Designing a small binder for a DUF5666 domain-containing protein

The target is a bacterial DUF5666 domain-containing protein: MNGKENFKVLTAEVISVSEHPGAAHTIEIKTKGFIGYKNDSLTIDPRCTFYKDDKQPKTIGIVKPGDTIKATYIIHKGIKVAFNIIVMPVRAN

The starting binder is: SEEAIERLVDASARESFALGGSDDATARVLNQVAEELKRAGLPSFSVVNNVLTRVPLRLIELEEEAEQ

All structures and effects described here are computed rather than measured, so real binding may differ.

In the first trial, how does mutating the binder's aspartate 23 to histidine and leucine 57 to alanine affect binding? Binding is predicted to suffer badly. In the starting design, our template until a trial improves on it, Asp23 in helix 2 hydrogen bonds to the side chain and backbone of the target's Thr11. Leu57 in helix 3 rests against the target's Tyr51 and Ile86. The mutant cannot be placed reliably on the target, and either change could be responsible.

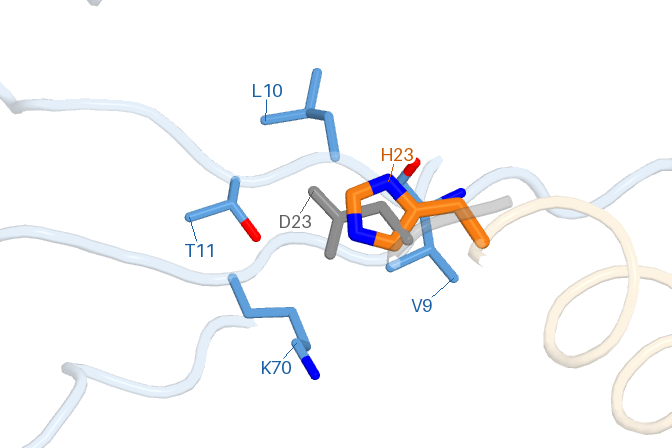
Aspartate 23 to histidine near the target's Val9, Leu10, Thr11 and Lys70, with the old side chain gray, the new one orange and target residues blue. The close-ups each come from a single predicted structure, whose polar contacts are dashed; the description keeps to bonds found in a majority of the models.

Could isoleucine 60 to valine and glutamate 67 to tryptophan give the binder a tighter hold? No, the predicted hold stays similar. Val60 keeps the target's Ile86 and Met88 and adds Pro89. Trp67 lies against the target's Arg91, where glutamate forms a salt bridge, and the binder's Glu64 takes over that pairing, perhaps compensating. The template stays.

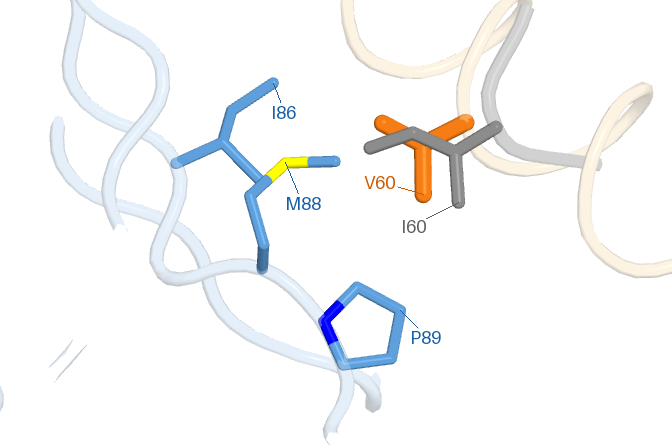
Isoleucine 60 to valine beside the target's Ile86, Met88 and Pro89.

What do leucine 30 to tyrosine and leucine 52 to glutamine do to affinity? Predicted affinity decreases, so both are dropped. Tyr30 makes fuller contact with the target's Val9 and Thr72, but Gln52 gives up leucine's packing against the target's Phe7. A polar amide may be a poor partner for that ring. The binder's Leu57 and Ile60 also lose the target's Ile86.

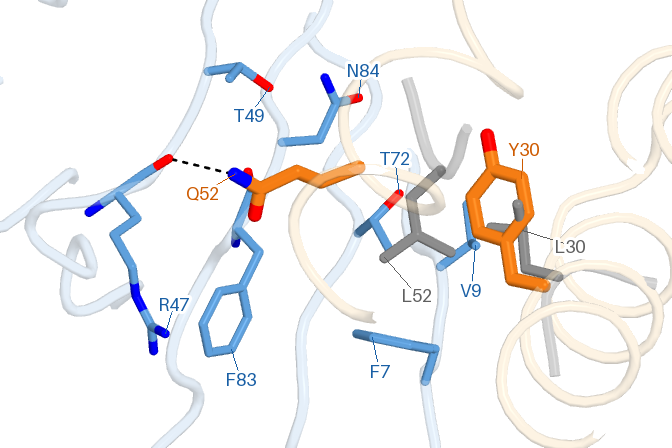
Leucine 52 to glutamine and leucine 30 to tyrosine, with target residues including Phe7, Val9 and Thr72.

How does binding respond to leucine 59 to valine, isoleucine 60 to methionine and glutamate 63 to aspartate? It suffers in the prediction, and the template stands. Met60 adds the target's Pro89, Val59 loses a faint touch on its Lys70, and position 63 stays out of contact. Farther away, the binder loses contacts with the target's Val9, Phe7 and Arg47, suggesting a subtle shift in fit.

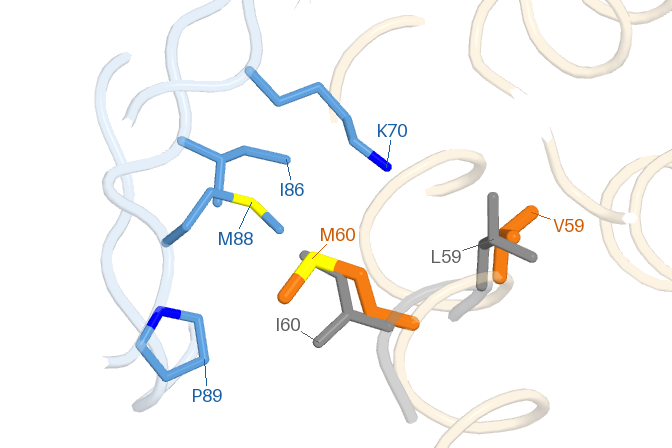
Isoleucine 60 to methionine and leucine 59 to valine near the target's Lys70, Ile86, Met88 and Pro89.

Could leucine 52 to tryptophan, threonine 53 to serine and glutamate 63 to tyrosine tighten the hold? No, a looser hold is expected, and none is kept. Trp52 retains the target's Phe7 and adds packing and a backbone hydrogen bond with its Phe83. Ser53 preserves threonine's hydrogen bonds to the target's Thr49 and Asn84, while Tyr63 makes no lasting contact. These contacts do not explain the decline.

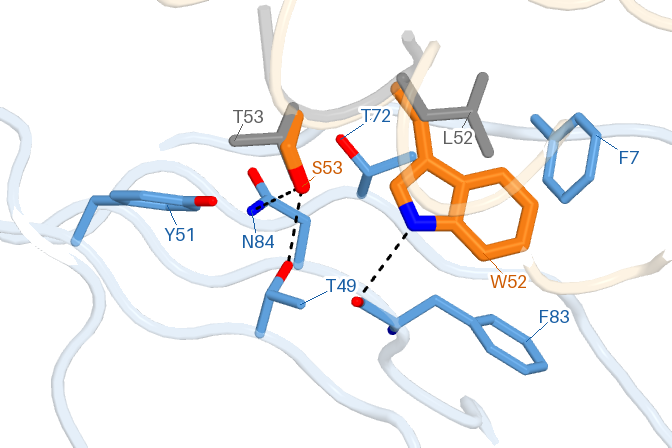
Threonine 53 to serine and leucine 52 to tryptophan, with target residues including Phe7, Thr49, Phe83 and Asn84.

What happens to affinity with aspartate 23 to tyrosine, asparagine 31 to glutamate and leucine 57 to glutamine? Computed affinity falls sharply, with no dependable bound arrangement, so the template remains. Three contact points change together: Asp23 at the target's Thr11, Leu57 at its Tyr51 and Ile86, and Asn31, which hydrogen bonds to its Phe7 backbone. Their shares of the loss cannot be separated.

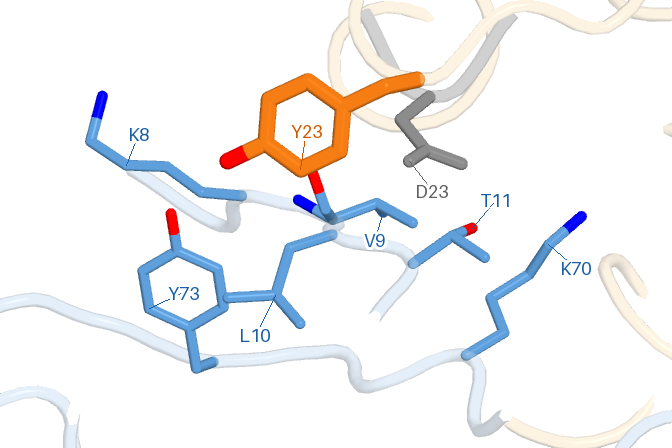
Aspartate 23 to tyrosine, overlaid on the template's pose near target residues including Val9, Thr11 and Lys70.

How do aspartate 23 to glutamate, leucine 52 to phenylalanine and glutamate 63 to proline affect binding? Predicted binding suffers greatly, and this mutant, also lacking a trustworthy placement, is discarded. Glutamate keeps the charge but may be too long for the hydrogen bonds to the target's Thr11. Proline could also disrupt helix 3, so the result says little about Phe52.

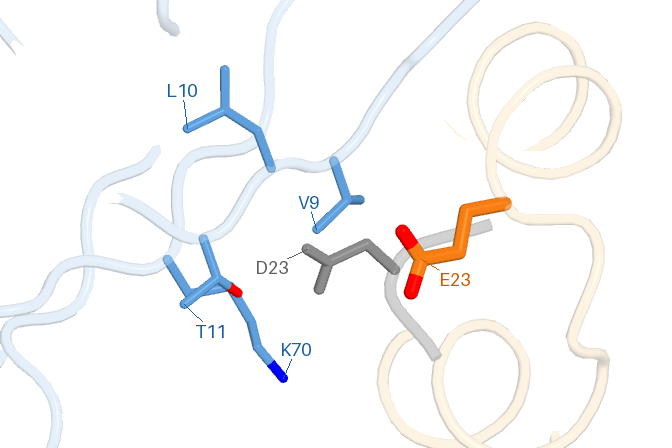
Aspartate 23 to glutamate, overlaid on the template's pose beside the target's Val9, Leu10, Thr11 and Lys70.

Could serine 44 to proline give a tighter hold? Yes, the modelled hold is tighter, and this becomes the template. Neither residue keeps contact with the target, but proline restricts the backbone and may steady the loop entering helix 3. The binder's Thr53 gains packing against the target's Asn84, while its Asn49 releases the backbone of the target's Arg47.

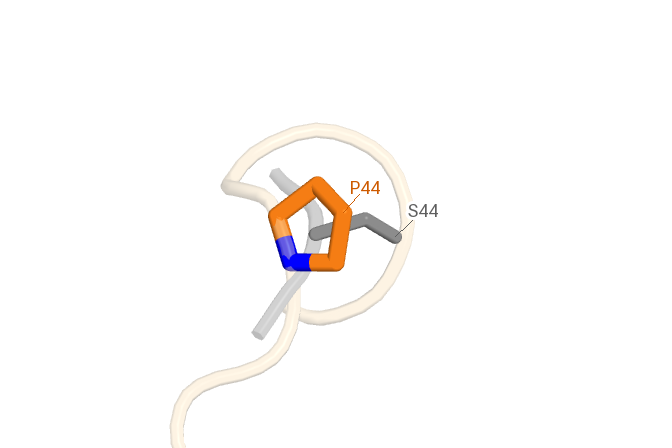
Serine 44 to proline, with no target residue close enough to show.

How does affinity change with alanine 27 to valine, asparagine 49 to leucine and glutamate 64 to methionine? It drops steeply in the prediction, leaving no credible bound structure, and the template stays. Ala27 sits against the target's Lys8 and Val9, where valine may not fit. Leucine cannot reproduce Asn49's hydrogen bond to the target's Phe83 backbone. Glu64 has no regular partner here, making it a less likely cause.

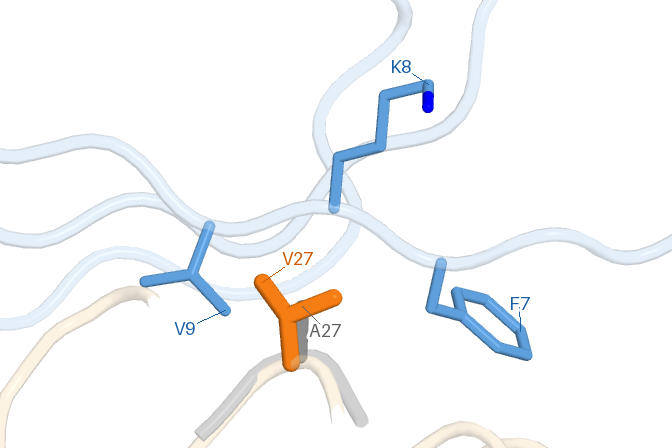
Alanine 27 to valine beside the target's Phe7, Lys8 and Val9.

What does asparagine 49 to tyrosine alone do to binding? Binding is expected to suffer, so asparagine stays. The ring only grazes the target's Arg47 and Thr49, and the hydrogen bond to its Phe83 backbone disappears, as does the one from the binder's Thr53 to the target's Thr49. This spot seems to suit a compact polar side chain.

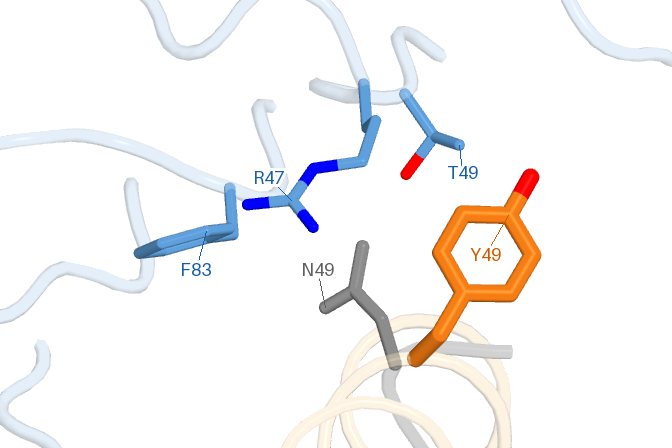
Asparagine 49 to tyrosine near the target's Arg47, Thr49 and Phe83.

Could glutamate 36 to arginine, proline 43 to serine and proline 56 to glutamine strengthen the hold? Yes, a tighter hold is predicted, and all three enter the template. Positions 36 and 43 make no persistent target contact before or after. Gln56 keeps proline's contact with the target's Ile86 and adds a hydrogen bond to its Thr72. Removing a proline from helix 3 may help, though no mutation can be credited alone.

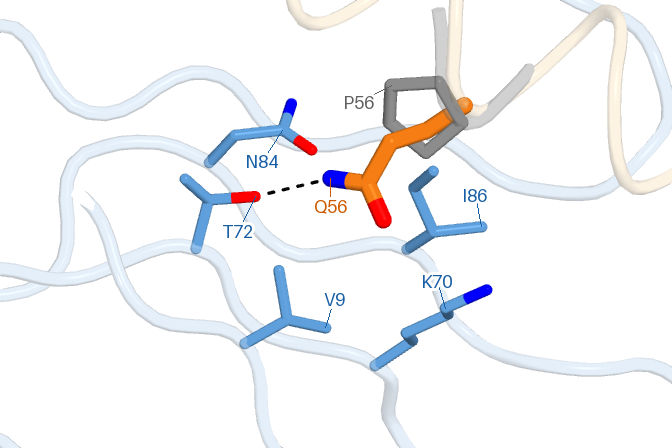
Proline 56 to glutamine among target residues including Thr72 and Ile86.

What is the effect of glutamine 56 to tyrosine on affinity? Predicted affinity decreases sharply, and glutamine stays. Tyr56 retains the hydrogen bond to the target's Thr72 and the packing on its Ile86, and also reaches its Val9 and Lys70. The ring may be too bulky, but the contacts themselves do not account for the loss.

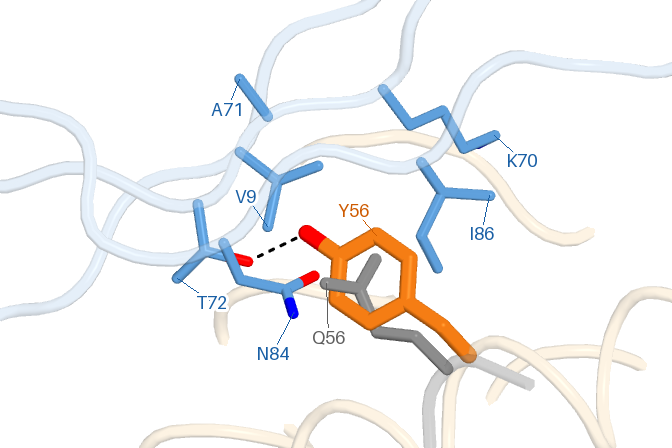
Glutamine 56 to tyrosine among target residues including Val9, Lys70, Thr72 and Ile86.

How does binding fare with alanine 4 to glutamate, glutamine 56 to leucine and glutamate 64 to arginine? Modelled binding is essentially unaltered, as is the template. Glu4 lies away from the target. Leu56 keeps the target's Ile86 but cannot hydrogen bond to its Thr72, while Arg64 gains a salt bridge with its Asp53. Either these changes offset each other or neither matters much.

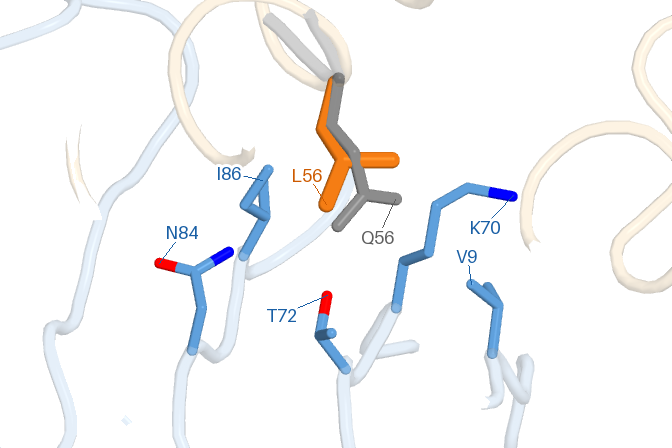
Glutamine 56 to leucine near target residues including Thr72 and Ile86.

Could leucine 52 to phenylalanine, with glutamine 56 to leucine, give a tighter hold? Yes, the computed hold tightens, and the template takes both. Where Leu52 packs only against the target's Phe7, Phe52 also meets its Met1, Thr72 and Phe83. Leu56 again stays on the target's Ile86, and the binder's Asn49 gains hydrogen bonds to the target's Asn84. The ring plausibly fills this largely hydrophobic patch better, although it is never tested alone.

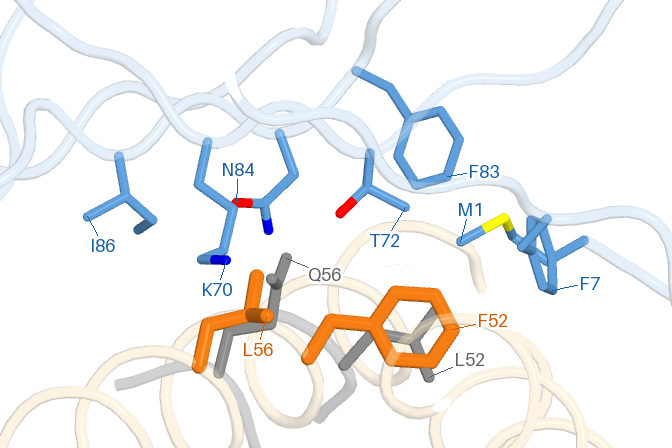
Glutamine 56 to leucine and leucine 52 to phenylalanine, with target residues including Met1, Phe7, Thr72, Phe83 and Ile86.

What do serine 43 to asparagine and leucine 57 to methionine do to affinity? Affinity is predicted to decrease, so neither is adopted. In this template Ser43 hydrogen bonds to the target's Asn2, which Asn43 merely brushes. Met57 touches the target's Lys55 and Ile86 as leucine does, though its flexible chain may fit less snugly. The cause remains uncertain.

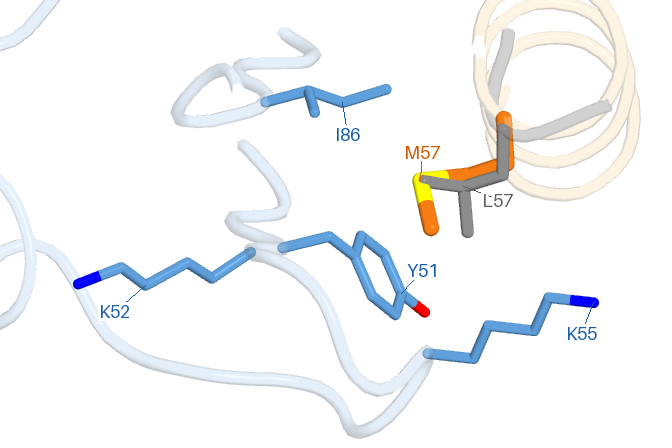
Leucine 57 to methionine near the target's Tyr51, Lys52, Lys55 and Ile86.

How does glutamate 64 to tyrosine affect binding? Predicted binding is about the same, and the template stands. The mutation removes a negative charge near the target's like-charged Asp53, and the ring only skims its Arg91. Any repulsion there apparently costs little.

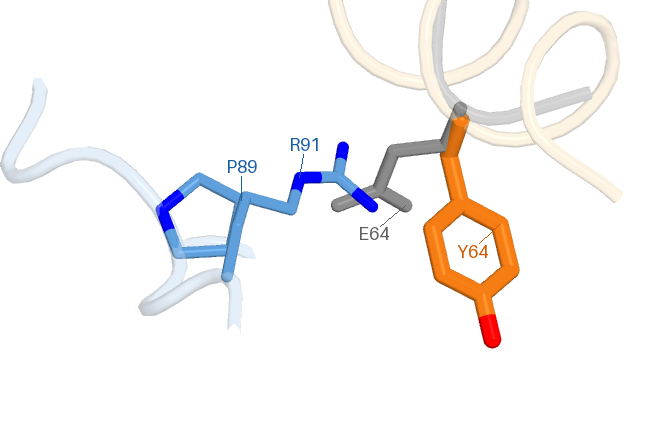
Glutamate 64 to tyrosine near the target's Pro89 and Arg91.

Could serine 43 to alanine and glutamate 64 to valine tighten the hold? No, the expected hold stays similar, and neither is kept. Ala43 loses the hydrogen bond to the target's Asn2, and Val64 lightly touches its Pro89. That bond seems dispensable, so its loss alone is a weak explanation for the earlier decline with Asn43 and Met57.

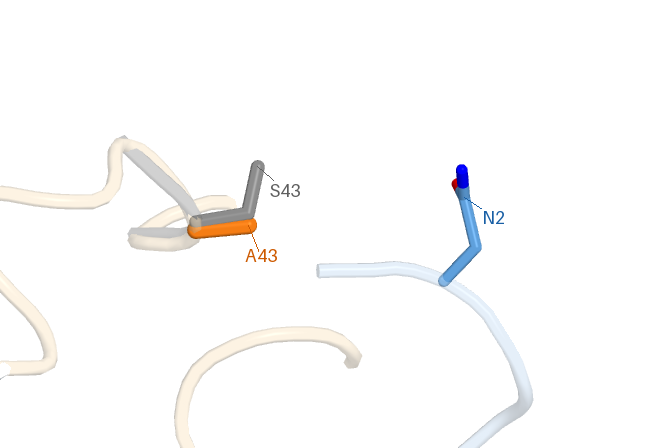
Serine 43 to alanine beside the target's Asn2.

What happens to affinity with phenylalanine 45 to methionine? Computed affinity decreases, so phenylalanine stays. Met45 keeps the target's Arg47 and Phe83 but trades its Met1 for Phe7. The binder's Asn49 loses hydrogen bonds to the target's Thr49, Phe83 and Asn84, gaining one to the Arg47 backbone. The rigid ring may help position this part of helix 3.

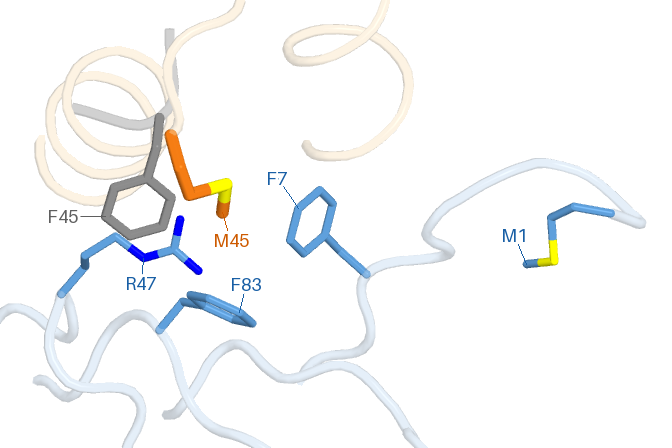
Phenylalanine 45 to methionine among the target's Met1, Phe7, Arg47 and Phe83.

The best design overall carries Arg36, Ser43, Pro44, Phe52 and Leu56, and is predicted to bind far better than the start: SEEAIERLVDASARESFALGGSDDATARVLNQVAERLKRAGLSPFSVVNNVFTRVLLRLIELEEEAEQ

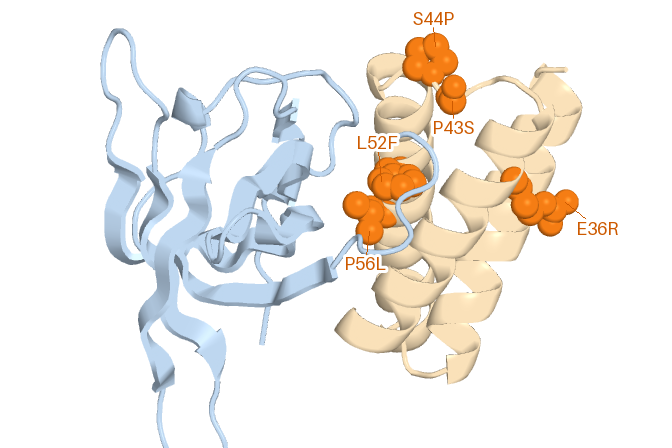
The final complex, with the target pale blue, the binder pale orange and side chains that differ from the start as orange spheres.

The predictions favor a binder with phenylalanines at 45 and 52 against the target's hydrophobic patch of Met1, Phe7 and Phe83, and compact polar side chains, Asn49 and Thr53, hydrogen bonding around the target's Asn84. The binder's Leu56, Leu57 and Ile60 cover the target's Ile86, Met88 and Pro89, with glutamine also acceptable at 56. Proline at 44 appears to help indirectly, while position 64 is tolerant.

On helix 2, the favored designs keep Asp23 against the target's Thr11 and Lys70, a small Ala27, and Asn31 at the target's Phe7 backbone, though these are only tested alongside other mutations. The clearest things to avoid are tyrosine at 49 or 56 and methionine at 45. Extra contacts alone do not guarantee better predicted binding.